Side-chain replacements in a minibinder against a LON peptidase substrate-binding domain

The target was a LON peptidase substrate-binding domain-containing protein from Nitrobacteraceae, possibly represented here by one domain.

Target sequence: MPINAEYRGPGDLPEVIPVFPLPGALLLPRGQMPLNIFEPRYLSLVDDSLRDGHRLIGMIQPDFSHSRDEAKPALFRVGCVGRITQLAEAGDGRYILELTGISRFKVIEELTVLTAYRQCKVDYFPYLDDFTARK

Starting binder sequence: GSSSSSSFSLSSPFSIALSNGPDLNKELEKYKNNPEIKKLLKEMRRLRDKIEKSKDDKDKRDEYVEQFYDAAVLLLKAAQEEAYKEAR

Backbone model:
Amino acid sequence: MPINAEYRGPGDLPEVIPVFPLPGALLLPRGQMPLNIFEPRYLSLVDDSLRDGHRLIGMIQPDFSHSRDEAKPALFRVGCVGRITQLAEAGDGRYILELTGISRFKVIEELTVLTAYRQCKVDYFPYLDDFTARK
Amino acid sequence: GSSSSSSFSLSSPFSIALSNGPDLNKELEKYKNNPEIKKLLKEMRRLRDKIEKSKDDKDKRDEYVEQFYDAAVLLLKAAQEEAYKEAR
């Protein structure tokens, strides 16, 4: 199923998503991003995503210039949510996956959570055009 | 083709892996003389410089990153438009 047929607008996406702060890489709407997941906290993110049935990851840029804690850097306000569209478990416990971008989002707030990975409440409405397929 | 991450790379922190598959960097090189694509690339380089120079102002950094993201989306659309023209 094409991404734009499954995700037609903000109502087709959850308001709270797990986020993956990754310096330098920008996920674009309908773009594809390969990821190699090896850190325990992000392995848990993927496991939880598959268990809950959402298969969504919010890619976002960390801002180390305004971070008091390098282990938990500040986040920029804009990111892009992607769907896991391919997944393979490597023999050494890693995941090799592909994200397909759906829509950009703005961070409303970061939640206080018990998971090792971060989670944010997000707003998709500033980027309604990202749901429109040109093709 | 090139990997999804490498040949258009804007150096850290905004080395874009333009994430629309391994051929996008090749398509951008192919269309580098397209006026709209040249304009967008110039704007993205300008914004990257502003992001690097605004370490003291979180709000401005956020605004520049938002503008950079806007330009990146437009760049992808422009490259796809050129590719469709060739396929026809």

All structures and outcomes below were predicted by a model, and none was checked by experiment.

1. The binder replacement V73Y scored far below the starting sequence, which remained the working design. In helix 4, V73 had rested against target R104, whereas the tyrosine met target P29. Binder A72 gained contact with target L28, but binder Y69 lost its hydrogen bond to the backbone of target L27. The ring was probably too bulky to fit without disturbing its neighbours.

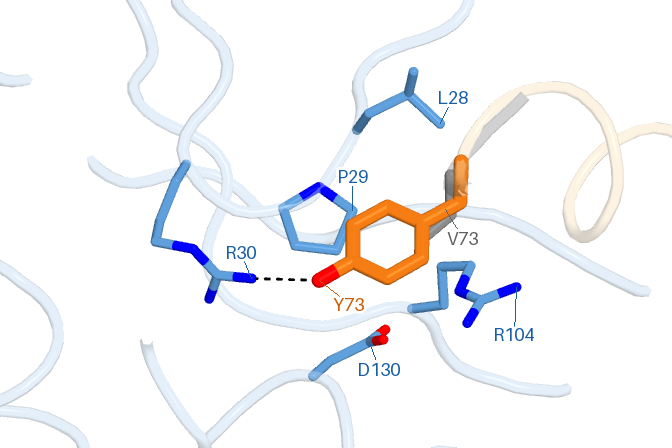
V73Y is shown with the old side chain in gray, the new one in orange, and target L28, P29 and R104 in blue. The close-ups each come from a single predicted structure, whose polar contacts are dashed; a bond that most other predictions lack is treated as absent in the text.

2. Together, S15P, S19L, K55R and Y69D came out far behind in the prediction. The variant could not be placed reliably, so only the old contacts offered clues. Binder S15 and S19 had hydrogen-bonded to the target backbone, K55 had touched target S65 and H66, and Y69 had lain among target L26, L28, V78, G79 and R104. Aspartate would suit that largely nonpolar site poorly, and proline lacks a backbone NH, but no single cause was isolated.

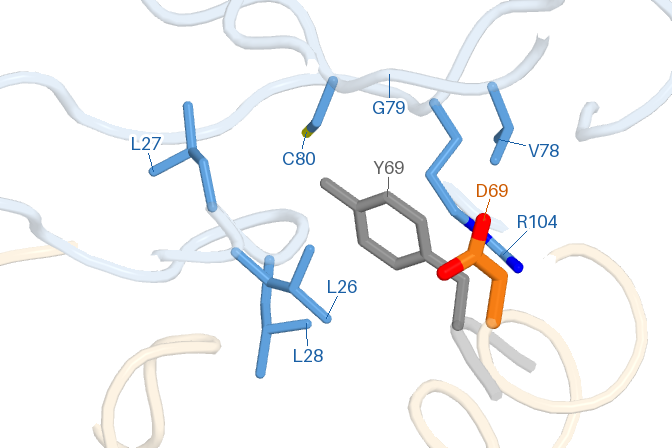
Y69D is overlaid on the earlier pose beside target L26, L28, V78 and R104.

3. L76V scored above the starting sequence and became the working design. The helix 4 leucine had packed against target L28, which the shorter valine only grazed. Elsewhere, binder S3 gained a backbone hydrogen bond with target N36 and binder L18 reached target L26, while binder F14 left target F76. A smaller nonpolar side chain may have let the binder settle more comfortably around target L28.

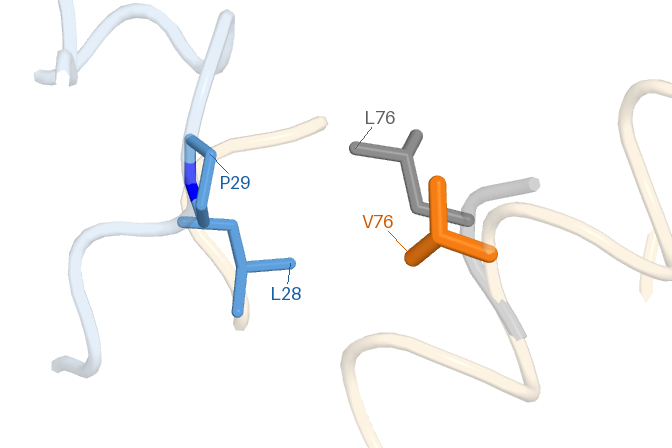
L76V is shown next to target L28 and P29.

4. S6D left the score about level and was not kept. Neither serine nor aspartate held a lasting target contact from this loop position, so the added charge had no evident partner. The bond between binder S3 and target N36 disappeared at no apparent cost.

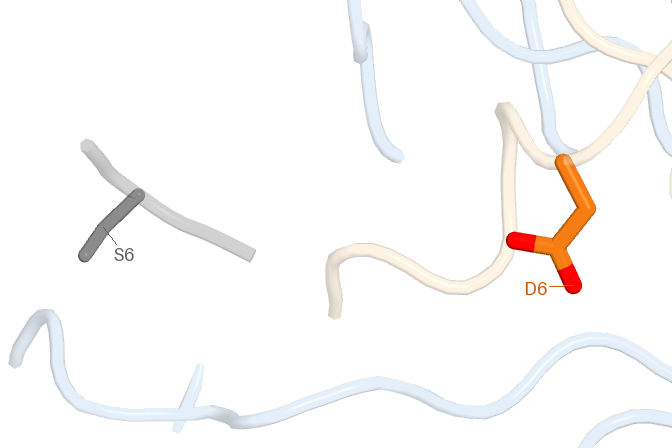
S6D is shown with no target residue near enough to draw.

5. The variant carrying P13K, K58M, E63Y and Y84I roughly tied with the working design, which was retained. Binder K58 had formed a salt bridge with target D63 and contacted target H66 and L75; methionine lay against target R77 instead. The other replaced positions had little or no contact before or after. The pose shifted, bringing binder I51 onto target F76 and binder D59 into a salt bridge with target R77, which may have offset the losses.

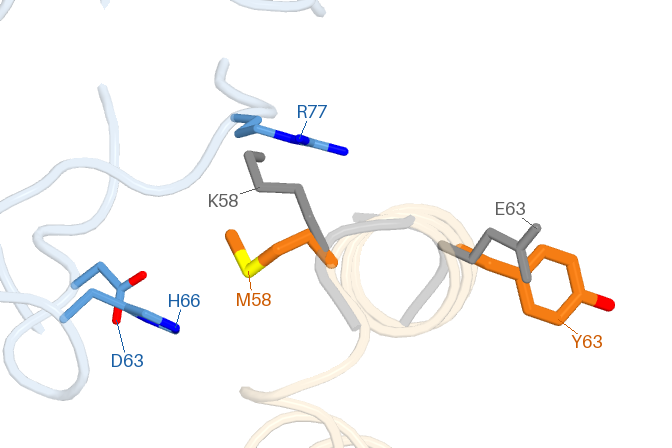
K58M and E63Y appear with target D63, H66 and R77.

6. With S3P, D56G, E66R and Y69P, the modelled interaction became much weaker, and no dependable pose emerged. Binder E66 had paired with target K106, a residue that arginine would be expected to repel. Proline at binder position 69 removed the aromatic ring and could also have distorted helix 4. Either seemed a likelier cause than the loop replacements, although their effects were not separated.

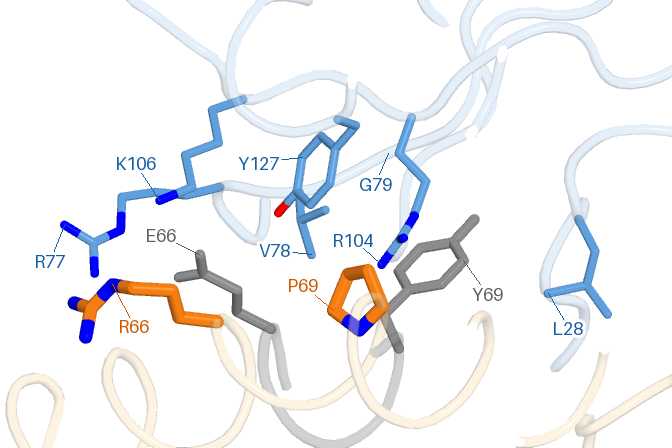
Y69P and E66R are overlaid on the earlier pose near target L28, V78, R104 and K106.

7. The combination of L10E, P13L, I16N and V76P was inferior by the score. Binder I16 in helix 1 had covered target G24, A25 and L26, while the polar asparagine held no stable contact. Binder L13 reached target P23, but in the shifted pose binder A17 and S19 lost their backbone bonds to target L26. Binder E10 and P76 did not engage the target. Lost nonpolar packing and a proline within helix 4 were both plausible causes.

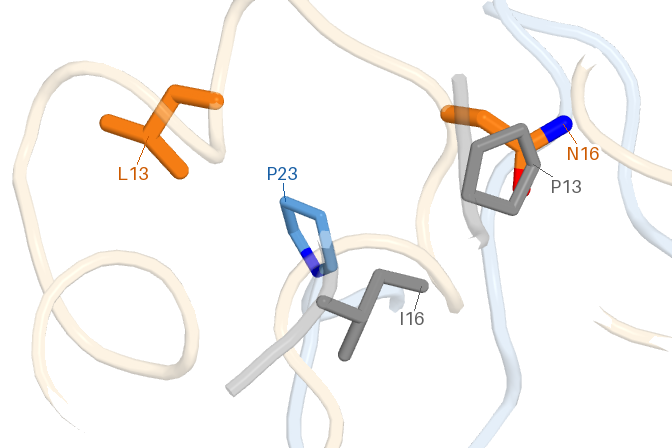
I16N and P13L are shown with target P23.

8. L10I made essentially no difference to the score and was not carried forward. Neither isomer touched the target consistently from this loop, so the altered branching presumably had nothing to act on. Binder S3 again lost its bond to target N36.

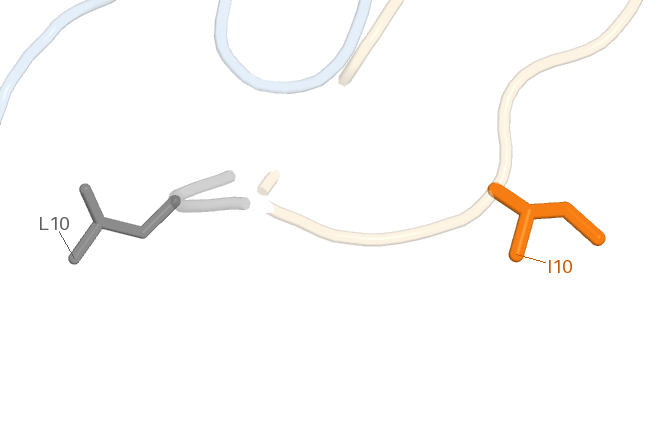
L10I appears without target residues, none being close enough to draw.

9. S6N, E66D, Y69F and Y84W jointly scored far below the working design. Binder D66 kept the salt bridge to target K106 and added a hydrogen bond to target Y127. Binder F69 preserved the ring's packing but, lacking a hydroxyl, lost the hydrogen bond to the backbone of target L27. Binder N6 and W84 held no contacts, and binder L18 left target L26. The hydroxyl may have mattered, yet variant 5 had lost the same bond without penalty, so the contacts did not fully explain so large a drop.

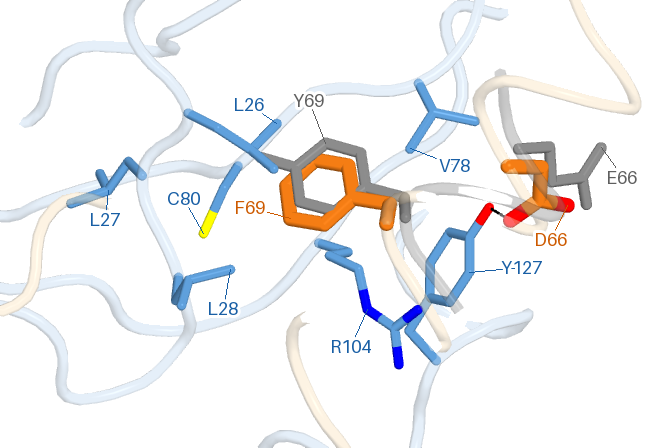
Y69F and E66D are shown among target L26, L27, L28, V78, R104 and Y127.

10. S3H came out about even, leaving the working design unchanged. The loop serine's backbone had bonded to target N36, whereas histidine found no regular partner. As in variants 4 and 8, that bond appeared dispensable, making it an unlikely explanation for the gain from L76V.

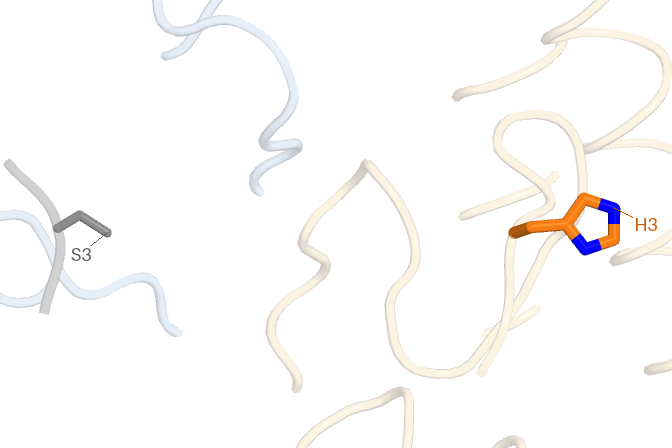
S3H is shown with no target residue within drawing distance.

11. A variant with L10F, P13S, A17P and R61Y fell far behind in the prediction. Binder A17 had made backbone hydrogen bonds with target G24 and L26, and these vanished with proline, which cannot donate such a bond. Binder Y61 exchanged arginine's salt bridge to target D63 for a hydrogen bond and lay against target H66 and F76, while nearby binder K58 lost its hydrogen bonds to target H66 and L75. Binder positions 10 and 13 stayed unengaged. The proline was a reasonable suspect, though the tyrosine could have contributed.

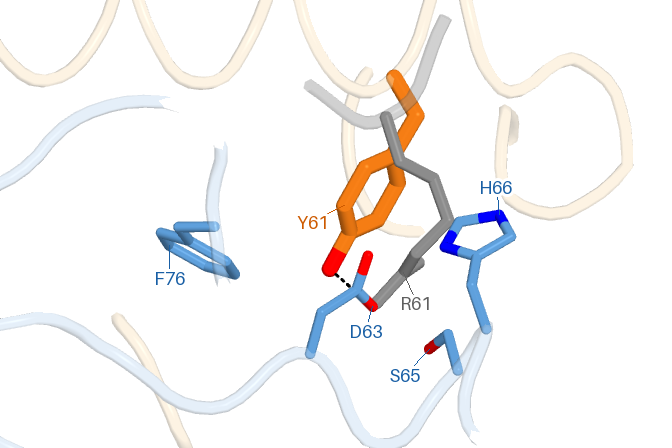
R61Y is shown beside target D63, S65, H66 and F76.

12. The modelled interaction weakened with P13A, L18F, K58F and Y84F. Binder F58 leaned on target D63 and H66 but could not reproduce lysine's salt bridge, and binder F18 kept contact with target L28 while losing target L26. Binder A13 and F84 had no persistent partners, and the pose shifted. Since the variant containing K58M had held level, loss of the charge alone seemed an insufficient explanation; the added aromatic bulk may have fitted poorly.

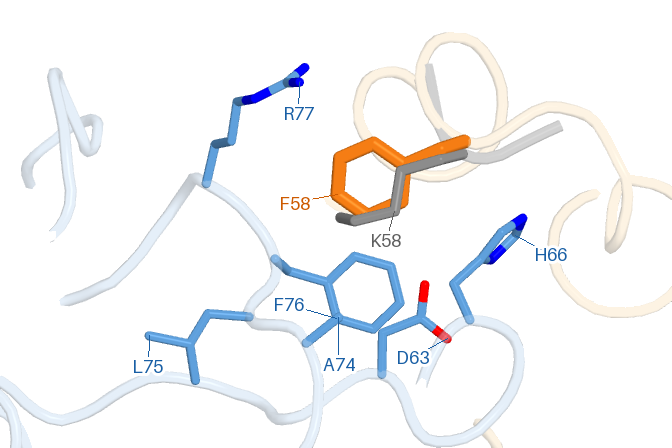
K58F appears with target D63, H66, L75 and F76.

13. S9Q, S19M, R61M and V65Q together came out ahead, and this variant, still carrying L76V, became the working design. Binder S19 had hydrogen-bonded to the backbone of target L26, L28 and Q32. In the shifted pose, M19 lay against target G24, A25 and M33, and binder N20 supplied bonds to those same backbone positions. Binder M61 gave up the salt bridge with target D63 and packed against target S65, H66 and F76. Binder Q65 touched target F76 as valine had, and binder Q9 remained free. Flexible methionines may have improved the packing while the backbone bonding was preserved, but no replacement could be credited individually.

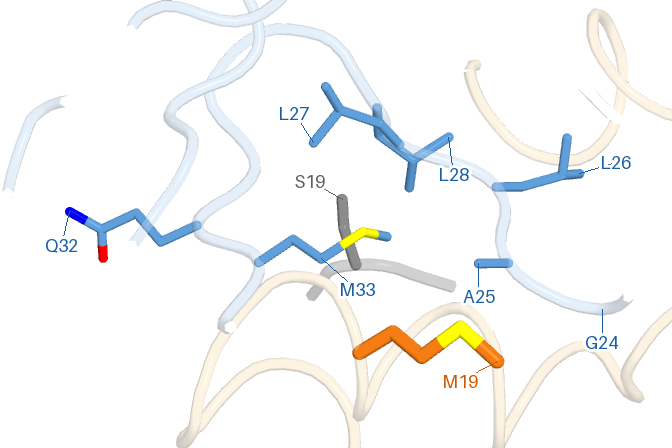
S19M is shown with target G24, A25, L26, L28, Q32 and M33.

14. Y69S scored below the new working design. Tyrosine had spanned target L26, L28, V78, G79 and R104 and bonded to the backbone of target L27. Serine offered only a hydrogen bond to target R104, while binder Q65 gained one to the backbone of target V78. This single replacement suggested that new polar bonds could not make up for a ring filling the mostly nonpolar site.

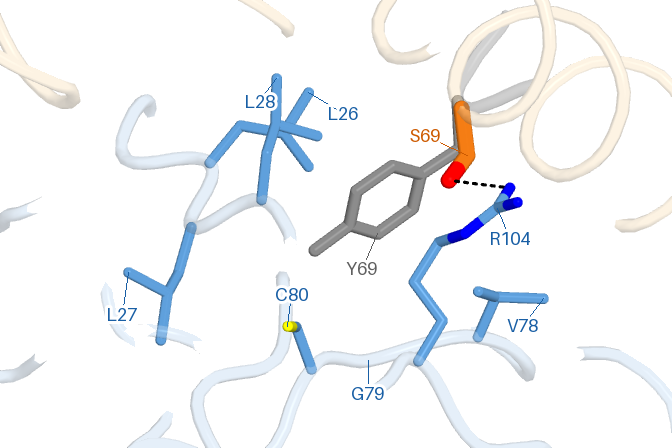
Y69S is shown among target L26, L27, L28, V78, G79 and R104.

15. The set I16P, K58N, E66K and F68L proved greatly inferior by the score and yielded no trustworthy pose. Binder I16 and F68 had both packed against target L26, while binder K58 and E66 had paired with target D63 and K106, respectively. A proline in helix 1 and a charge reversal facing target K106 were probable liabilities, although neither was tested alone.

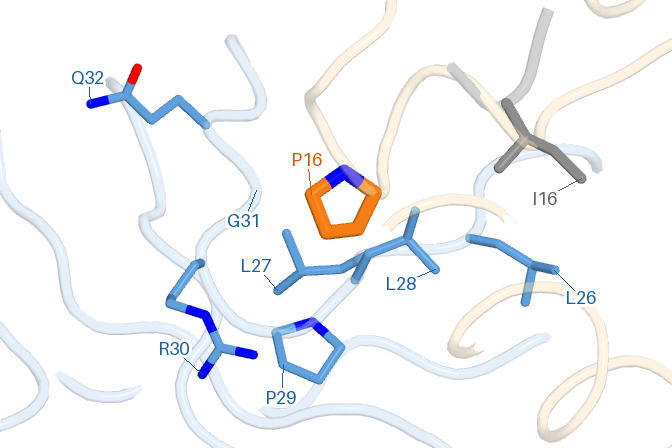
I16P is overlaid on the earlier pose near target L26, L27, L28 and Q32.

16. I16S, E66H, K77Y and E81L made the modelled interaction far weaker, and the binder's placement was uncertain. Binder K77 had only brushed target D129, and binder E81 had lacked a stable partner. The likelier losses were therefore the nonpolar contact of binder I16 with target L26 and L28 and the salt bridge of binder E66 with target K106, which serine and a mostly neutral histidine would replace poorly.

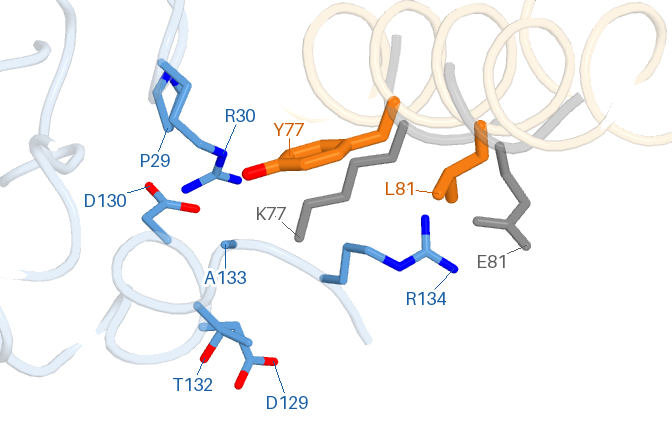
K77Y and E81L are overlaid on the earlier pose near target P29, R30, D129 and R134.

The best design overall was variant 13, which carried S9Q, S19M, R61M, V65Q and L76V. It scored above the starting binder, and its interface was predicted with confidence.

Final binder sequence: GSSSSSSFQLSSPFSIALMNGPDLNKELEKYKNNPEIKKLLKEMRRLRDKIEKSKDDKDKMDEYQEQFYDAAVLLVKAAQEEAYKEAR

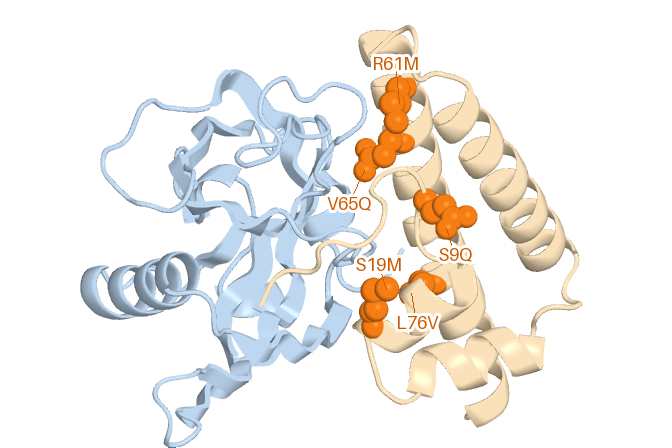
The final complex is shown with the target in pale blue, the binder in pale orange, and side chains that differ from the start as orange spheres.

The predictions favored a binder that covered target L26, L28 and V78 with nonpolar groups and hydrogen-bonded to the target backbone between L26 and Q32. On the binder, this meant tyrosine at 69, supported by nonpolar I16 and F68, compact valines at 73 and 76, and a polar helix 1 residue, finally N20, facing that backbone. Methionines at 19 and 61, against target M33 and F76 respectively, were favored as part of a group. Complementary charges surrounded this core, with binder K58, D62, E66 and D70 meeting target D63, R77, K106 and R104, respectively. Glutamate appeared the safest choice at 66, since every variant that changed it fell far behind, though always with other replacements present.

The predictions disfavored a bulky ring at binder position 73 and a small polar residue at 69. Less directly, combined replacements argued against prolines in the contacting helices, polar residues at 16 and positive charge opposite target K106. Single replacements at binder loop positions 3, 6 and 10 made little predicted difference.